# Minibinder variants against an McjB C-terminal domain protein

The target was the microcin J25-processing protein McjB C-terminal domain-containing protein from Alteromonadaceae.

Target sequence: MIKPLKQFAALTKAEKRWFWRCWWLFAKWHLKIRFQPYQKWKEDIFGGDNKESERSLTLSIARAIQLSEMAARNHIFKINCLRRCLVQQQLLSQYGFKLQLHFGVAKEHNKLKAHCWLTHNGALINDSEDVVSTYTELTMAEQQTRQIIGALK

Starting binder sequence: GLFFLHFFFHFFFGPDGKKKKREESREKDKRIIPIMEKWFKEQPNASGPIKTITVTNPDGDVYTVEAPENMIDKFKEYWNALQLMREQMDQ

Computed backbone of the complex, before any changes:
């Protein structure tokens, strides 16, 4: 409890605005993904507002992602890894950053685990090499990835 | 109001809600399977004859699917991963 409040108090004004923007965006997408069919939100997550924008990101990509992760951890909804990736990809696309979504699977103590993460120009942005290397990546083309996400909903 | 809360509870938590959710899962599986079959058949490193195999979803539904012989283990791995990801999408 105290550690999140102390972390938040240390943020600059711009970082606090980004945090709350992420927080509300996660809330919005949680409800849209849960209660609306894919056809109603697919343009928003992958198209439309993801066009080239004159907006410039005032934070580094790493810091922007770090703050978005903080918002997801301190949320009233359970923001799972897939929702984190989809929302972060959508958000950064508004600033002209094209991110790649990856899926992976691992077996741990006879349990199958699934995970997803984002890269930008091949570099991990919302996960660590230590975590990702424990998963076997499901290599998919971008078109198949979008078809699979649509079919999963 | 009070009528809206009754409708919401019946729609999401009544007996029909469980049946509707399983039917939705089957419809999603029917959309996933052709995508996976096409993708694995089109892989440049796919080899061997096309084999008919079975996969099972978390609800116990069984499906017959086709995959190249050398891709069978990968197909099953991807299938199980996508079932786990669907659970995350449904939360």

All structures and effects on binding are a prediction model's estimates, not measurements.

## Contacts along binder helices 2 and 3

The binder substitutions p.Lys28Met/p.Asn80Met gave a worse predicted binder, so the starting design remained the parent. In helix 2, binder Lys28 had hydrogen-bonded to the target's Leu152 backbone and rested against Leu152 and Lys153. In helix 3, binder Asn80 had touched target Leu112. Methionine cannot donate a side-chain hydrogen bond, but the variant had no reliable pose and neither substitution was isolated.

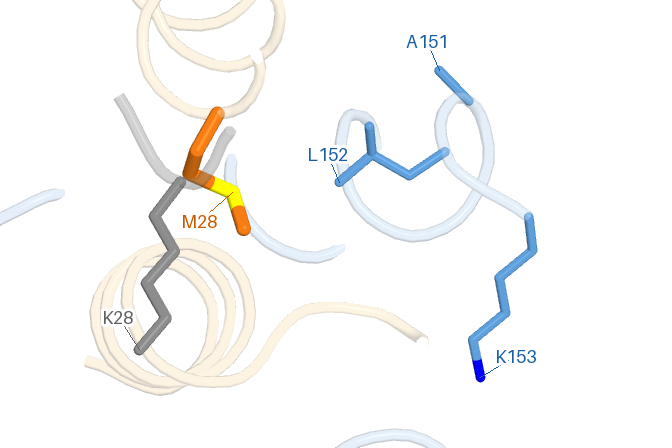
Binder p.Lys28Met near target Leu152 and Lys153, with the old side chain gray, the new one orange and target residues blue. Here and below, any dashes link polar atoms that lie close in one sampled model; the description keeps to bonds found in a majority of the models.

With p.Ile35Leu/p.Tyr78His, predicted binding improved, and this variant became the parent. Binder residue 35 kept target Gln147 but lost Ile148. Binder residue 78 exchanged packing on target Leu138 and a hydrogen bond to the Thr139 backbone for contact with Met140. These changes did not readily explain the gain.

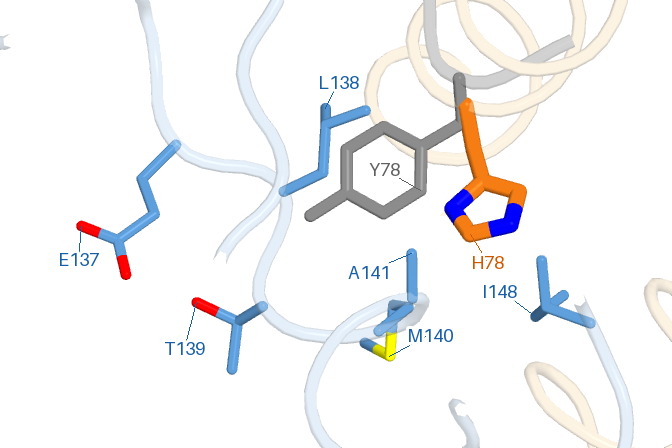
Binder p.Tyr78His near target Leu138, Thr139 and Met140.

The pair p.Arg31Tyr/p.Gln88Thr likely disfavored complex formation strongly. Binder Arg31 had hydrogen-bonded to the target's Lys153 backbone, and binder Gln88 to target Asn80 and the Ala114 backbone. A rigid ring and a short, branched side chain may not reproduce that reach, although no dependable pose showed this.

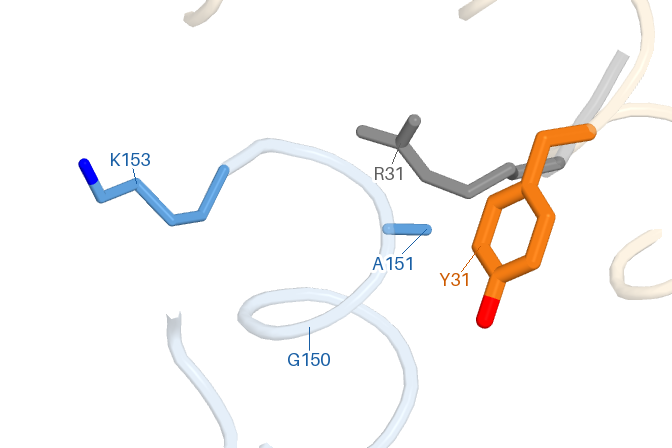
Binder p.Arg31Tyr, laid onto the parent's pose, near target Ala151 and Lys153.

Variant p.Arg86Glu had far lower predicted affinity than the parent. Binder Arg86, in helix 3, had only grazed target Leu152, and the variant could not be placed reliably. Charge reversal may therefore have mattered more than packing.

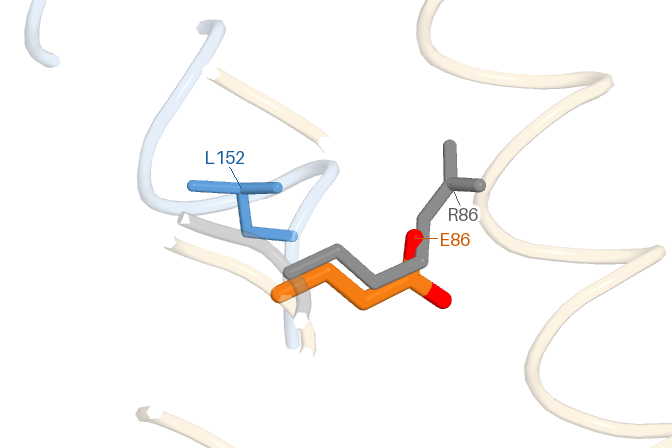
Binder p.Arg86Glu beside target Leu152.

The substitution p.Leu82Phe gave a much better predicted binder and was carried forward. Binder Leu82, in helix 3, had contacted target Ile148 and Leu152, whereas phenylalanine reached Met140, Thr145 and Ile148. The larger ring plausibly filled this mostly nonpolar surface better. Binder Arg31 and His78 also gained hydrogen bonds to the target backbone at Ala151 and Thr139, although binder Ala81 lost target Val105.

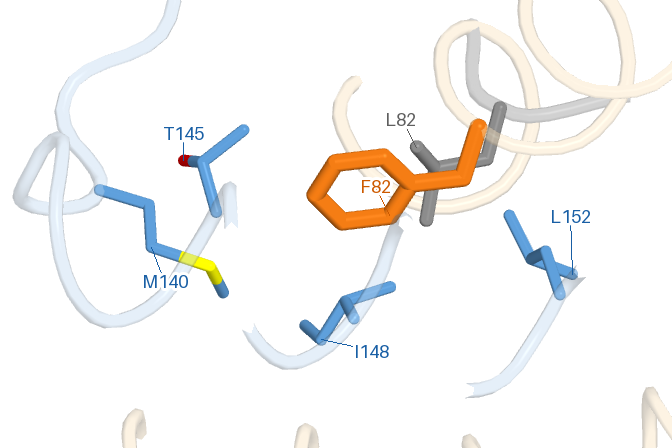
Binder p.Leu82Phe among target Met140, Thr145, Ile148 and Leu152.

## The binder's C-terminus and helical faces

With p.Lys74His/p.Gln91His, modelled binding became much worse. Binder residue 74 lost a marginal contact with target Thr139. At the binder's terminus, His91 kept the backbone hydrogen bond to target Arg83 but lacked glutamine's bond to Asn80. That loss may have contributed, as may the lost bond between binder His78 and target Thr139.

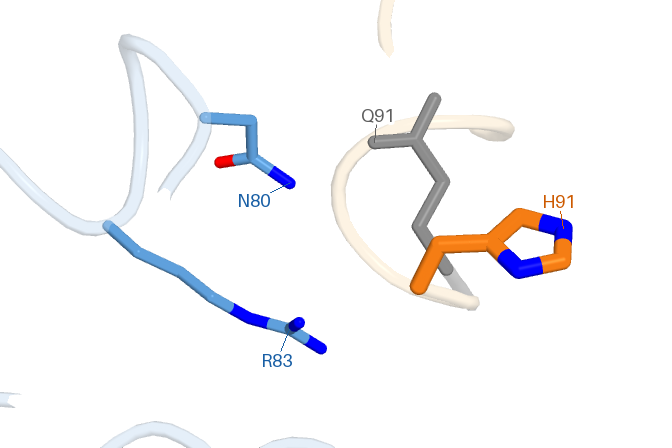
Binder p.Gln91His near target Asn80 and Arg83.

The pair p.Arg31Glu/p.Ala81Gly likely hindered complex formation severely. The pose shifted, and binder residue 31 bonded to target Tyr38 instead of the Ala151 backbone. Binder residue 81 lost its packing on target Leu138. Glutamate cannot donate to a backbone carbonyl, and glycine tends to destabilize helices, so either could have been responsible.

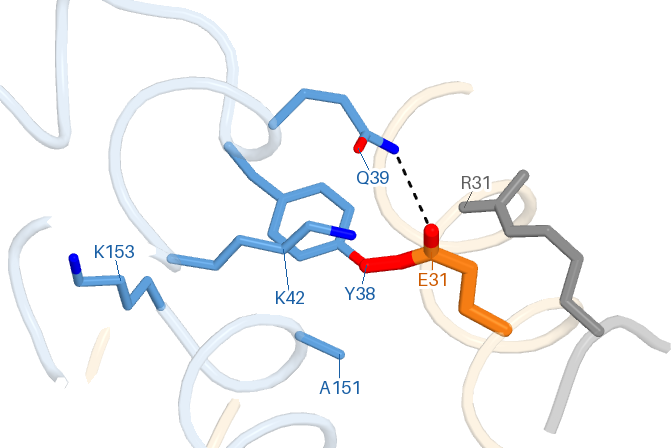
Binder p.Arg31Glu with target Tyr38, Ala151 and Lys153.

Variant p.Ala81Tyr/p.Met85Phe fell far below the parent in predicted affinity. Binder Ala81 had sat against target Leu138, and binder Met85 against target Phe103 and Ile149. Two aromatic rings a helical turn apart may have crowded this face, but no credible pose emerged.

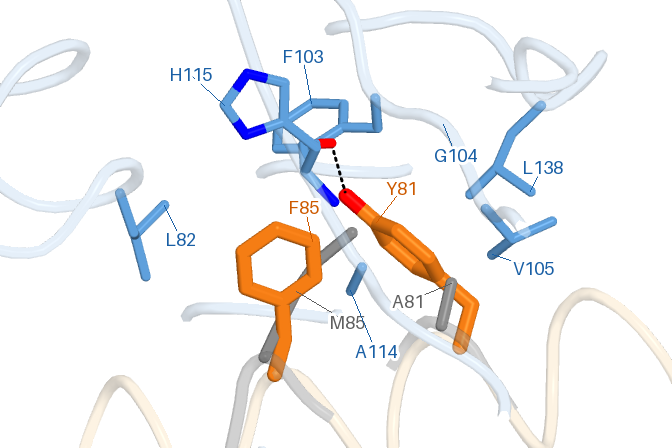
Binder p.Ala81Tyr/p.Met85Phe near target Phe103, Val105, Ala114 and Leu138.

The substitution p.Gln91Tyr produced essentially no change in predicted binding and was not retained. Tyrosine lay against target Lys78, giving up the hydrogen bonds to target Asn80 and Arg83. Those bonds thus appeared replaceable, perhaps offset by new ones such as that between binder Trp39 and target Gln147.

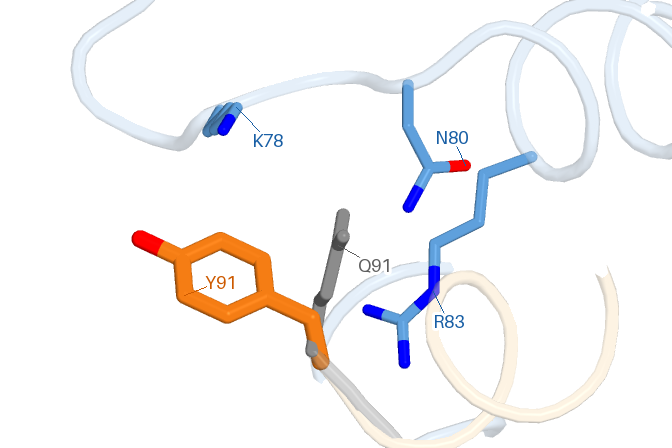
Binder p.Gln91Tyr near target Lys78, Asn80 and Arg83.

## Along binder helix 3

With p.Glu77Leu, predicted binding stayed about where it was, and the parent was kept. Leucine preserved contact with target Val105 and added Leu138. Both suit a nonpolar partner, but losses elsewhere, including binder Phe40 against target Met140, may have cancelled any benefit.

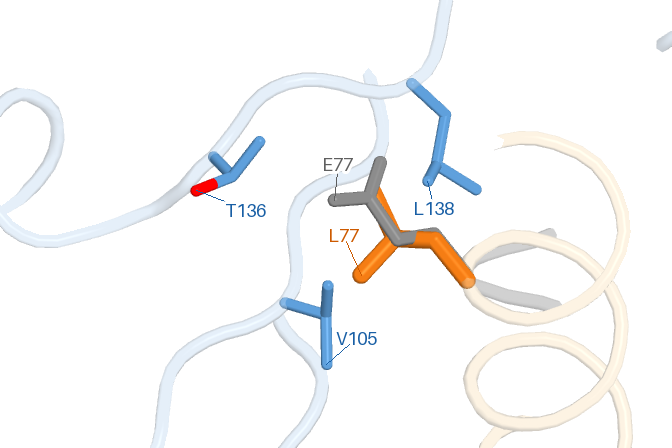
Binder p.Glu77Leu near target Val105, Thr136 and Leu138.

The pair p.Phe82Ile/p.Gln88Arg likely disfavored complex formation strongly. Binder Phe82 had covered target Met140, Thr145 and Ile148, while binder Gln88 had hydrogen-bonded to target Asn80, Leu82 and Arg83. Without a trustworthy pose, both the missing ring and a poor fit of the longer, charged arginine remained possible causes.

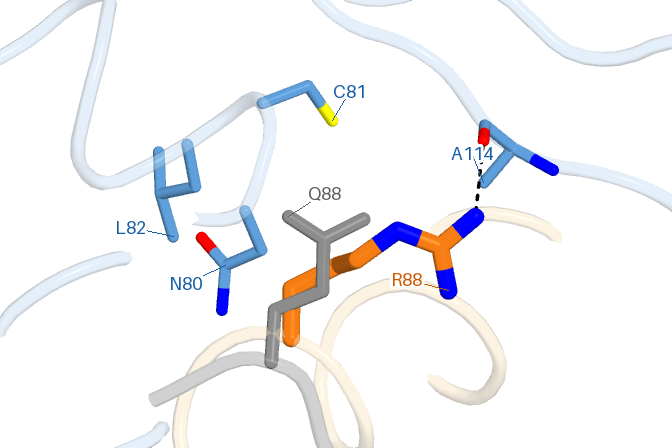
Binder p.Gln88Arg near target Asn80, Leu82 and Ala114.

Variant p.Arg86Lys had higher predicted affinity than the parent and replaced it. Lysine, like arginine, only brushed target Leu152, so the local contact did not explain the gain. Elsewhere, binder Arg31 gained a hydrogen bond to the target's Lys153 backbone, and binder Trp39 one to target Gln147. Together with the glutamate result, this suggested a preference for positive charge, with side-chain shape also mattering.

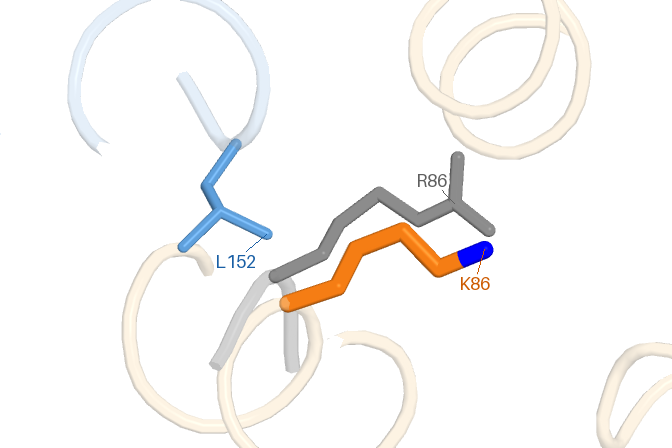
Binder p.Arg86Lys beside target Leu152.

The reversion p.His78Tyr gave an equivalent predicted binder, and histidine stayed. Both rings rested on target Leu138 and hydrogen-bonded to the Thr139 backbone. This hinted that binder Leu35 had supplied the earlier paired gain, although the background had since changed.

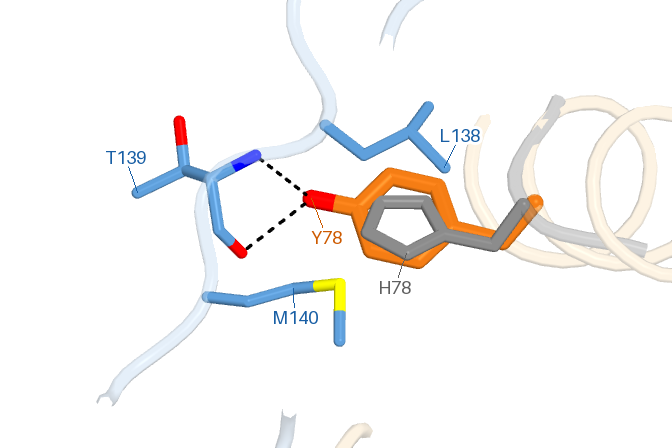
Binder p.His78Tyr near target Leu138, Thr139 and Met140.

When p.Glu77Leu was made in the Lys86 parent, modelled binding again held steady, and the substitution was not kept. Glutamate had skimmed target Val105, Thr136 and Leu138, whereas leucine settled against Val105 and Leu138. Closer nonpolar contact here apparently added little.

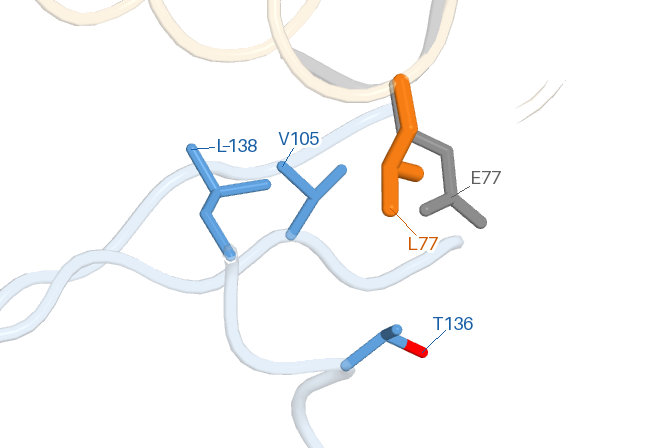
Binder p.Glu77Leu with target Val105, Thr136 and Leu138.

The substitution p.Met85Leu likely left complex formation unaffected and was not adopted. Leucine kept target Phe103 and Ala114 but lost target Leu82 and His115, suggesting that a shorter aliphatic side chain sufficed.

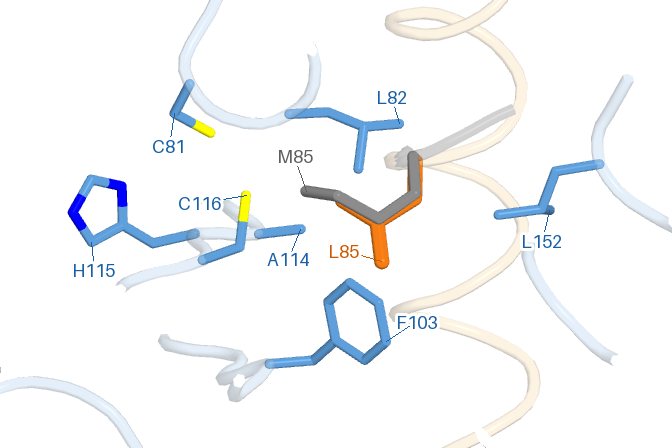
Binder p.Met85Leu among target Leu82, Phe103, Ala114 and His115.

## Binder helix 2 and the target's C-terminal helix

Variant p.Ile32Val/p.Leu35Val had much lower predicted affinity than the parent. Binder residue 32 kept target Ala151 but traded Ile148 for Leu152, while binder residue 35 still touched target Gln147 and Ile148. Binder Trp39 lost its bond to target Gln147 and its packing on Ile148. Two shorter side chains with modest helix propensity may have loosened this face.

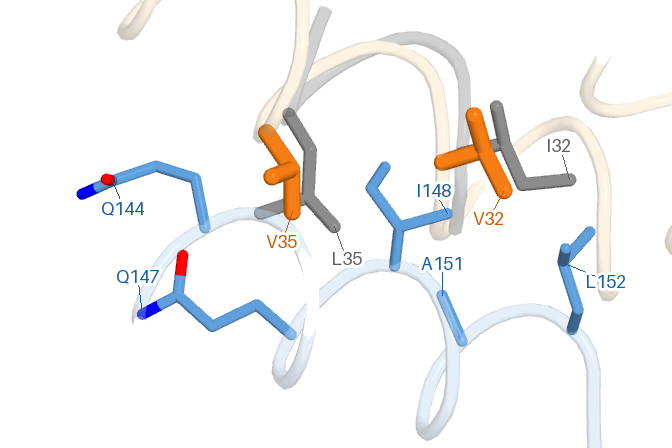
Binder p.Ile32Val/p.Leu35Val near target Gln147, Ile148, Ala151 and Leu152.

The substitution p.Arg31Met gave a far worse predicted binder. Arginine had hydrogen-bonded to the target backbone at Ala151 and Lys153. Methionine instead lay against target Ile33, Leu82, Arg83 and Leu86 in a shifted pose. This isolated change suggested that arginine's hydrogen-bond donors helped hold the binder in register.

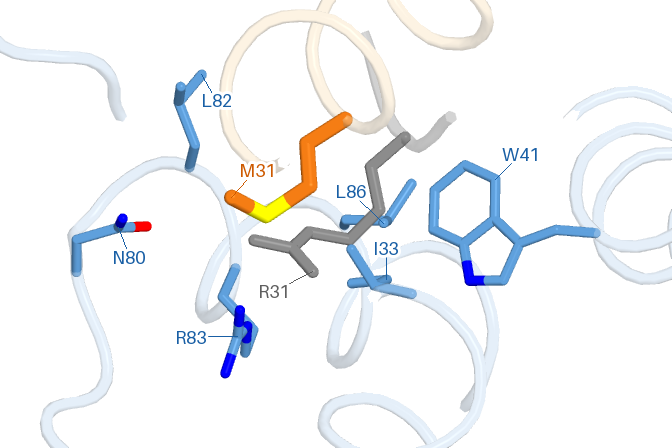
Binder p.Arg31Met, with the parent laid onto the new pose, near target Ile33, Leu82, Arg83 and Leu86.

## The interface as a whole

The best design carried p.Ile35Leu/p.Tyr78His/p.Leu82Phe/p.Arg86Lys. It had a confidently modelled interface and was predicted to bind far better than the start.

Final binder sequence: GLFFLHFFFHFFFGPDGKKKKREESREKDKRIIPLMEKWFKEQPNASGPIKTITVTNPDGDVYTVEAPENMIDKFKEHWNAFQLMKEQMDQ

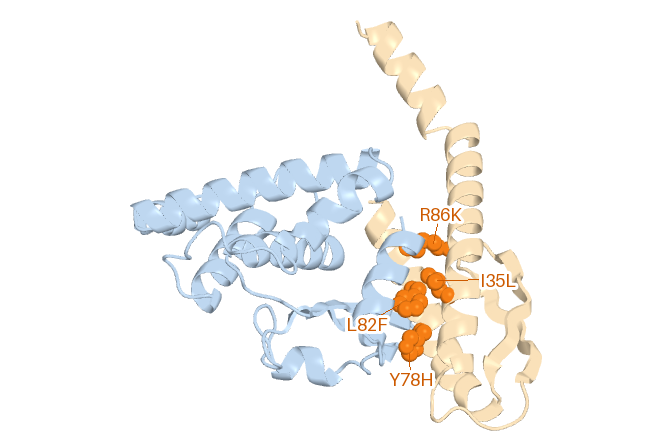
The final complex, with the target pale blue, the binder pale orange and side chains that differ from the start as orange spheres.

The predictions favored a nonpolar center over target Leu138, Met140 and Ile148, formed by binder Phe82, the clearest single gain, with Ile32, Leu35 and Trp39. Around it, they favored binder Arg31 bonding to the target's C-terminal backbone and lysine at binder position 86. Binder Lys28 and Gln88 supplied further hydrogen bonds, though each was changed only in a pair. The binder tolerated histidine or tyrosine at 78, methionine or leucine at 85, glutamate or leucine at 77, and glutamine or tyrosine at 91.

The predictions argued against methionine at binder position 31 and glutamate at 86. They also disfavored, as combinations, valines at 32 and 35, aromatic rings at 81 and 85, histidines at 74 and 91, and every pair that replaced binder Lys28, Arg31 or Gln88.